Side-chain edits in a minibinder for an SGNH hydrolase-type esterase

The target is an SGNH hydrolase-type esterase domain-containing protein from Actinomycetes, possibly a single domain of it: MEGHRALIKRARARGVKVAGATLLPYRGSQYFRARGERVRDALNDWIRTSGAYGAVVDFDKIMADPADSDQINPAYDSGDKLHPGDAGYRVMAKAVNPRILG

The starting binder has 76 residues: MFFSREELERELRRAKSPMVLIYVTIDDPGQEEFAREFARFLAEEQGYEYLGTLVLPNPEDPDLLTFIFVFRRKRR

The site centers on the target's K17–A21 strand, whose backbone pairs with the binder's first strand. On one side, the binder's first helix meets target L7, R10, A11 and R14. On the other, its second helix covers target Y89, R90, M92, A93 and V96. Binder loops reach toward the target's N-terminus and its Y31 and R35.

All structures and outcomes here are computed, and none is measured. Each variant is built from the best design so far, called the reference, and compared with it. Edits always refer to binder residues.

1. M19L, T25Q and D27A versus the reference: predicted to be equivalent. L19 keeps the backbone pairing with target K17, and Q25 still lies against target L23. A27 gives up a salt bridge to target R33, while binder D28 gains a hydrogen bond to target H83. The bridge may be dispensable, or the gain may offset it. The starting design remains the reference.

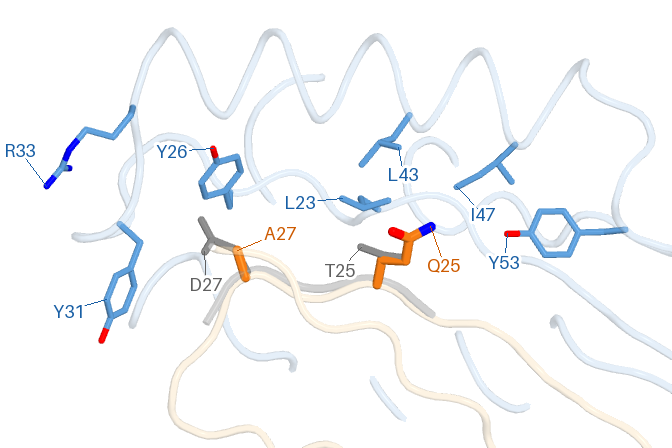
T25Q and D27A near target L23, Y26 and R33, with old side chains in gray, new ones in orange and target residues in blue. Only one of the repeated predictions is pictured each time, with dashes for its possible hydrogen bonds; only those that persist from model to model count as bonds in the text.

2. Calculations indicate that I22V, P29Y and F34Y are neutral toward complex formation. The shorter V22 only grazes target V96, and Y29 meets target Y31 as the proline did. Y34 keeps target M92 and trades Y89 for P84, so this site appears to accept either aromatic ring. The edits are not kept.

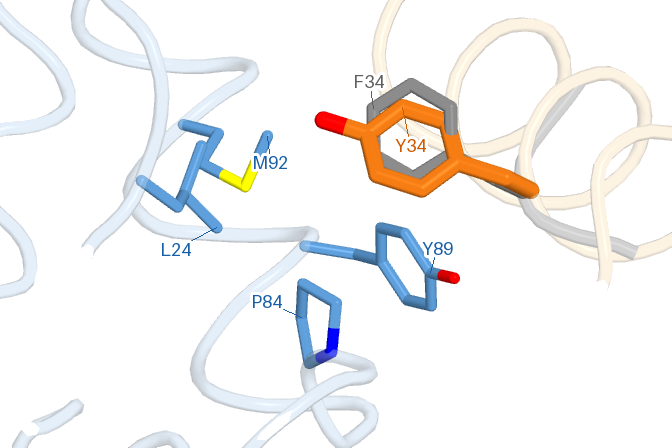
F34Y beside target P84, Y89 and M92.

3. L12E, F38M and E45A yield a looser predicted binder, and its pose shifts. E12 forms a salt bridge with target R14 but leaves A11. M38 retains only target M92 from the patch that phenylalanine covered with F59 and Y89. A45 loses the salt bridge to target R90. The new charge pair apparently cannot repay these losses, and the reference stands.

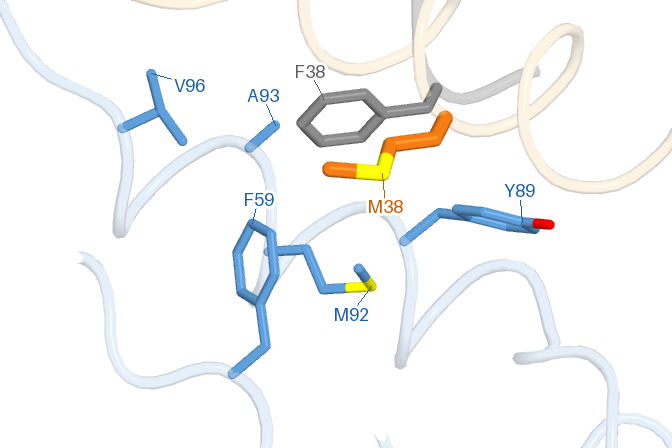
F38M among target F59, Y89 and M92.

4. M19Y, E37Y, E45Q and D61K versus the reference: weaker in the prediction. Y19 preserves the strand pairing, and Y37 removes a negative charge near target D86. However, neutral Q45 loses the salt bridge to target R90, and K61 loses the one to target R35. Binder Q46 also loses its hydrogen bond to the backbone of target K94. The missing polar links are a plausible cause, and the edits are dropped.

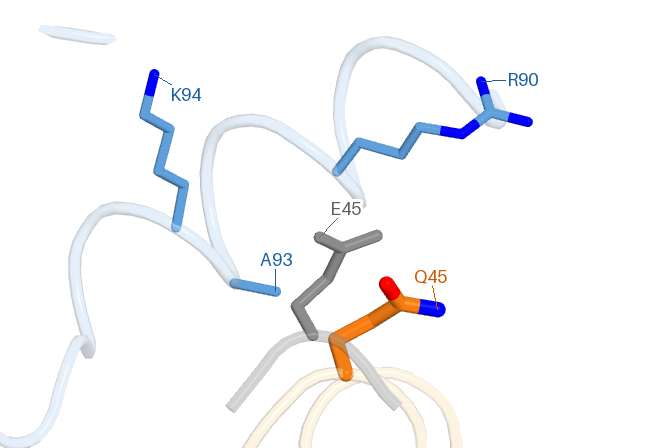
E45Q beside target R90, A93 and K94.

5. Calculations indicate that L42P and E45Q strongly disfavor complex formation. No reliable pose emerges, so only the old contacts can guide an explanation. L42 rests against target A93 and V96 from within the binder's second helix. Proline lacks a backbone NH and probably distorts that helix, while Q45 again removes the charge facing target R90. Neither edit is kept.

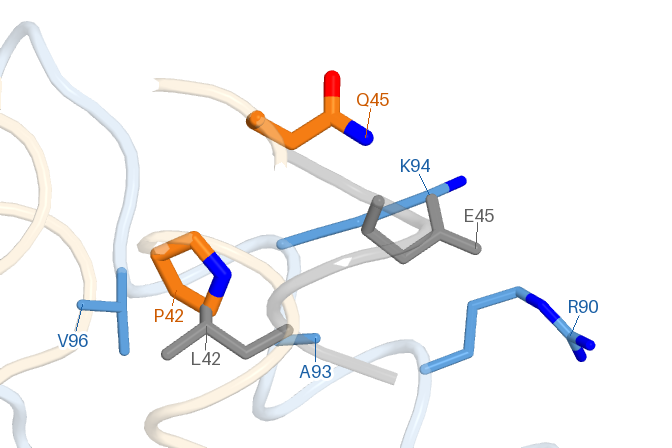
L42P and E45Q laid onto the reference pose, near target R90, A93 and V96.

6. R5N, L21F and N58T yield a binder predicted to match the reference. N5 removes a positive charge near target R10, and T58 makes little contact. F21 reaches target F59 and V96, but the pose shifts and the backbone pairing at binder positions 19 and 21 is lost. New side-chain contacts may balance that loss. The reference is unchanged.

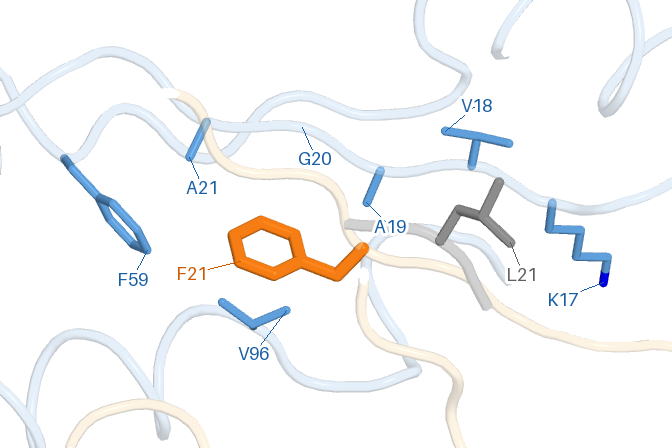
L21F near target A19, G20, A21, F59 and V96.

7. V24L, L42V, P59E and L64F versus the reference: predicted to be stronger. L24 reaches target A21 and F59, which valine only brushed, and F64 settles against target L23, G36 and V39. E59 hydrogen-bonds to the backbone of target M1, E2 and G3, while the smaller V42 keeps target A93. Filling loosely occupied hydrophobic space probably helps, although no edit is tested alone. This variant becomes the reference.

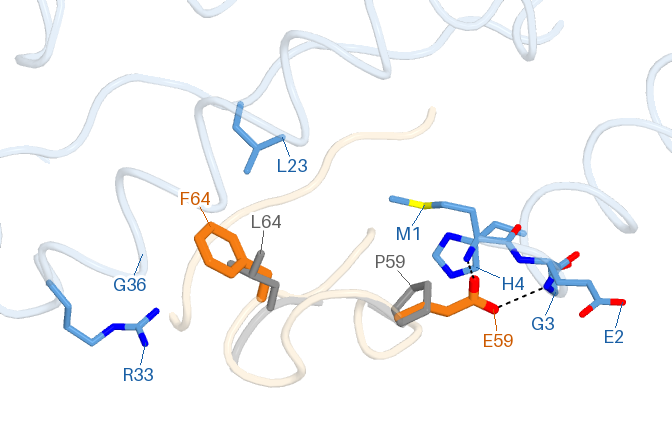
L64F and P59E with target M1, E2, G3, L23 and G36.

8. Calculations indicate that I22W, E60F and R73L strongly disfavor complex formation, leaving no dependable pose. In the reference, I22 touches target V96, E60 lies against target M1, and R73 hydrogen-bonds to the backbone of target G102. Tryptophan may crowd the paired strands, and the other edits make polar positions hydrophobic, but the cause cannot be assigned. All are discarded.

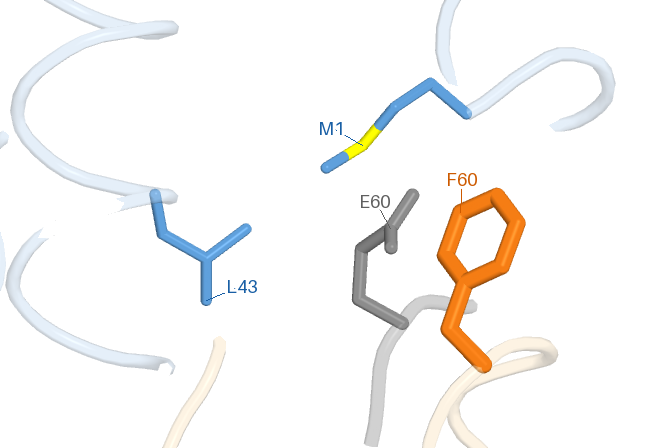
E60F laid onto the reference pose, near target M1 and L43.

9. R5Y, E37D and E59A yield a far looser predicted binder, again without a trustworthy pose. Alanine cannot make the side-chain hydrogen bonds of E59 to the target's N-terminus. D37 keeps the negative charge near target D86 but offers less side chain to Y89, and Y5 puts a bulky ring near target R10. Any of these could contribute, and the reference stands.

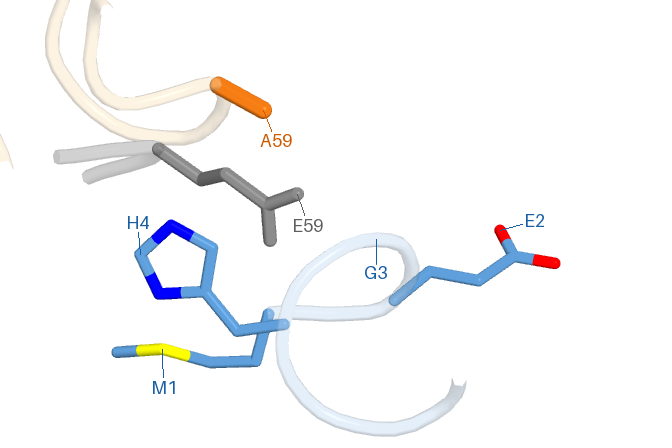
E59A laid onto the reference pose, beside target M1, E2 and G3.

10. D27E, E37F, E45Q and E59R versus the reference: far weaker in the prediction, with no settled placement. R59 reverses the charge beside the target's N-terminal backbone, and Q45 cannot form a salt bridge with target R90. E27 keeps its charge, while F37 adds bulk near target Y89. As in variant 9, positions 37 and 59 change together, so their effects cannot be separated. Nothing is carried forward.

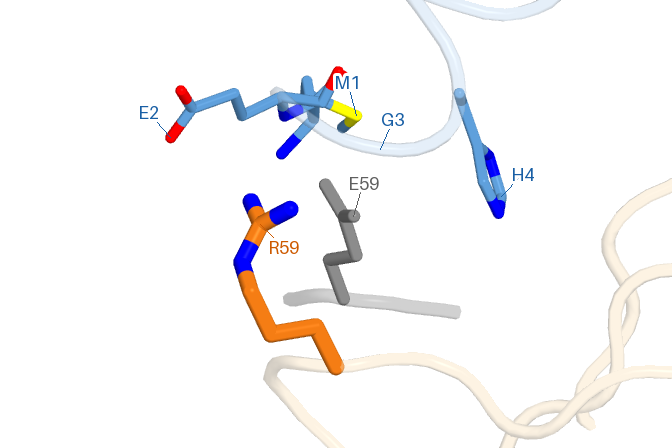
E59R laid onto the reference pose, beside target M1, E2 and G3.

11. Calculations indicate that Y23F and D27A favor complex formation. F23 keeps the contacts with target I8, V18 and Y53 and the backbone pairing with A19 and A21. Removing the hydroxyl may suit this largely nonpolar pocket, since burying a polar group has a cost. A27 stays against target Y26, and the salt bridges from binder D27 and D63 to target R33 disappear. D27A also appears in the neutral variant 1, which suggests that R33 needs no acidic partner. This variant becomes the reference.

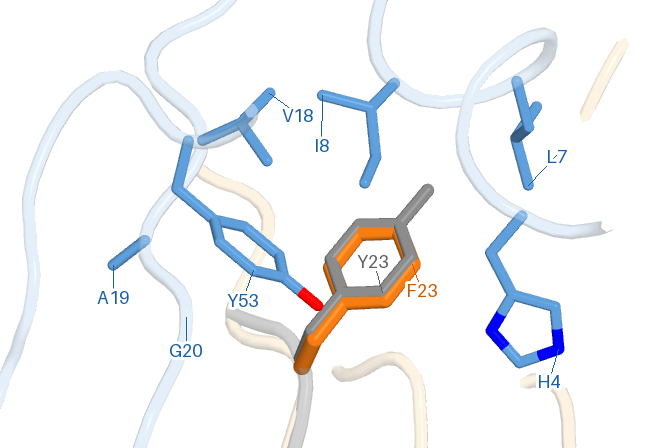
Y23F among target H4, I8, V18 and Y53.

12. I22W and P29L yield a looser predicted binder. W22 adds target A19, V57 and I100 to its contacts, and L29 reaches target Y31, L82 and H83. Elsewhere, binder L24 loses target A21, Y48 loses target L101, and E59 loses its bond to target G3. The added bulk seems to displace existing contacts, so touching more residues locally need not improve the whole interface. The edits are dropped.

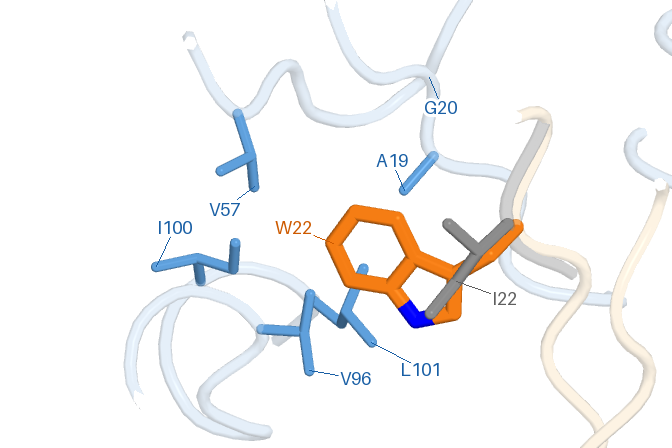
I22W near target A19, V57, V96 and I100.

13. N58D and T66L versus the reference: equivalent in the prediction. D58 only skims target L43, and L66 meets target H4 as threonine did. The contacts change little, consistent with both positions being peripheral. The reference is retained.

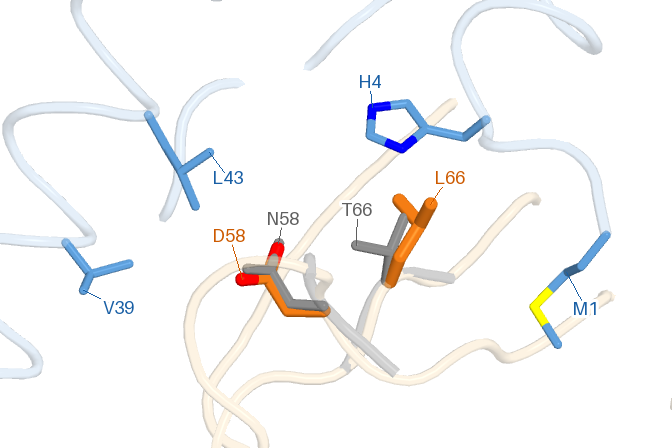
N58D and T66L near target M1, H4 and L43.

14. Calculations indicate that L12I, I26R and D28K favor complex formation. I12 keeps target A11 and exchanges V16 for L7. R26 hydrogen-bonds to target H83, where isoleucine had no steady contact, while K28 gives up the aspartate's bond to that histidine. The backbone of binder P29 also bonds to target H83, and binder F34 regains target M92. Better anchoring around the histidine may explain the gain. This variant becomes the reference.

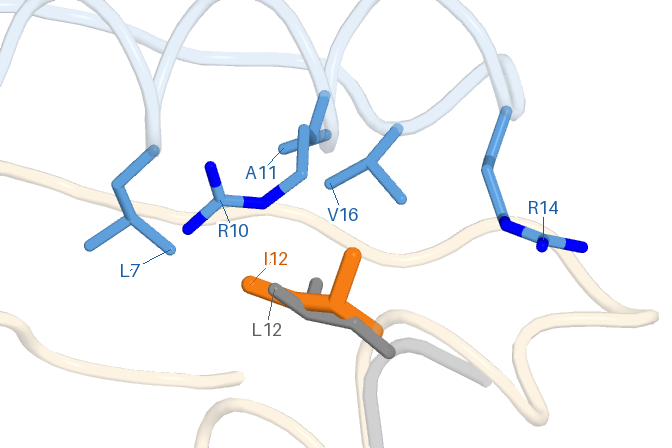
L12I beside target L7, A11 and V16.

15. R13Y, E37Y, F38N and E45D yield a far looser predicted binder. Y13 keeps the backbone bond to target R14, and Y37 still meets target Y89. The small, polar N38 loses target F59 and M92. D45 retains its charge but makes no steady contact, which suggests that reaching target R90 takes the length of glutamate. The bonds from binder R26 and P29 to target H83 also vanish. The reference stands.

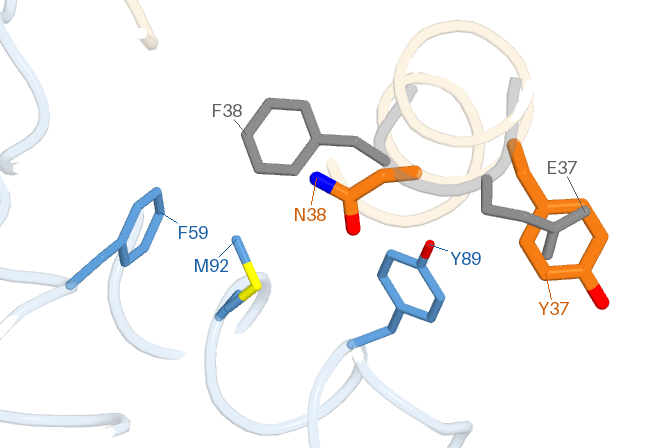
F38N and E37Y near target F59, Y89 and M92.

16. R5Q, F34I, L56Q and R73W versus the reference: predicted to be far weaker. I34 touches target H83 but leaves P84, Y89 and M92, and binder R26 loses its bond to that histidine. Q5 and Q56 lose contacts that were already faint, while W73 finds target P98. Since tyrosine is tolerated at position 34, loss of the aromatic ring is a likely contributor. These edits are not kept.

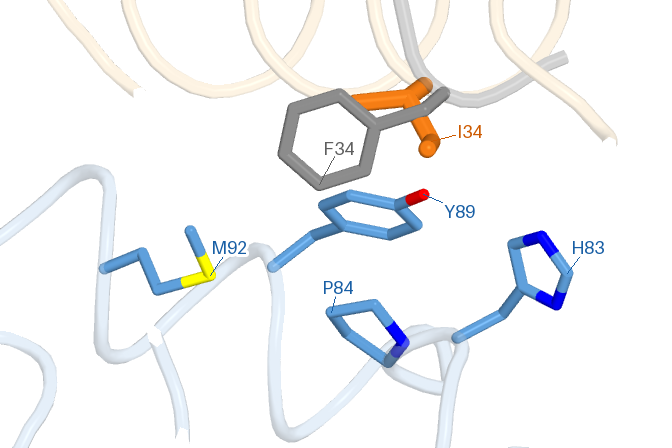
F34I beside target H83, P84, Y89 and M92.

The best design is variant 14, which carries L12I, Y23F, V24L, I26R, D27A, D28K, L42V, P59E and L64F. It has a confidently modelled interface and is predicted to bind far better than the starting design.

Its sequence is: MFFSREELEREIRRAKSPMVLIFLTRAKPGQEEFAREFARFVAEEQGYEYLGTLVLPNEEDPDFLTFIFVFRRKRR

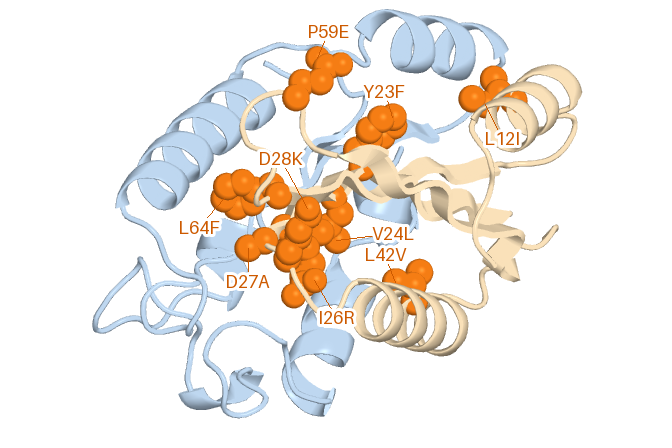
The final complex, with the target in pale blue, the binder in pale orange and side chains that differ from the start as orange spheres.

The predictions favor a binder that pairs its first strand with target K17, A19 and A21 and surrounds that pairing with well-fitted hydrophobic side chains. These are phenylalanine at binder position 23 for target I8, V18 and Y53, leucine at 24 for target A21 and F59, and phenylalanine at 64 for target L23 and V39. A modest aliphatic residue suits positions 12, 22 and 42. In the second helix, aromatic rings at 34, 38 and 41 cover the surface around target Y89 and M92.

The favored polar contacts are glutamate at 45 for target R90, glutamine at 46 for the backbone of target A93 and K94, and arginine at 26 for target H83. Glutamate at 59 is also worth keeping, although its bonds to the target's N-terminus are not steady in the final model. A salt bridge to target R33 appears unnecessary.

The predictions argue against proline at 42, tryptophan at 22, nonaromatic residues at 34 or 38, and shortening or neutralizing E45. Every variant that replaces E37 also fares worse, despite that residue's closeness to the like-charged target D86. Because the edits come in groups, these preferences are inferences from patterns across the variants.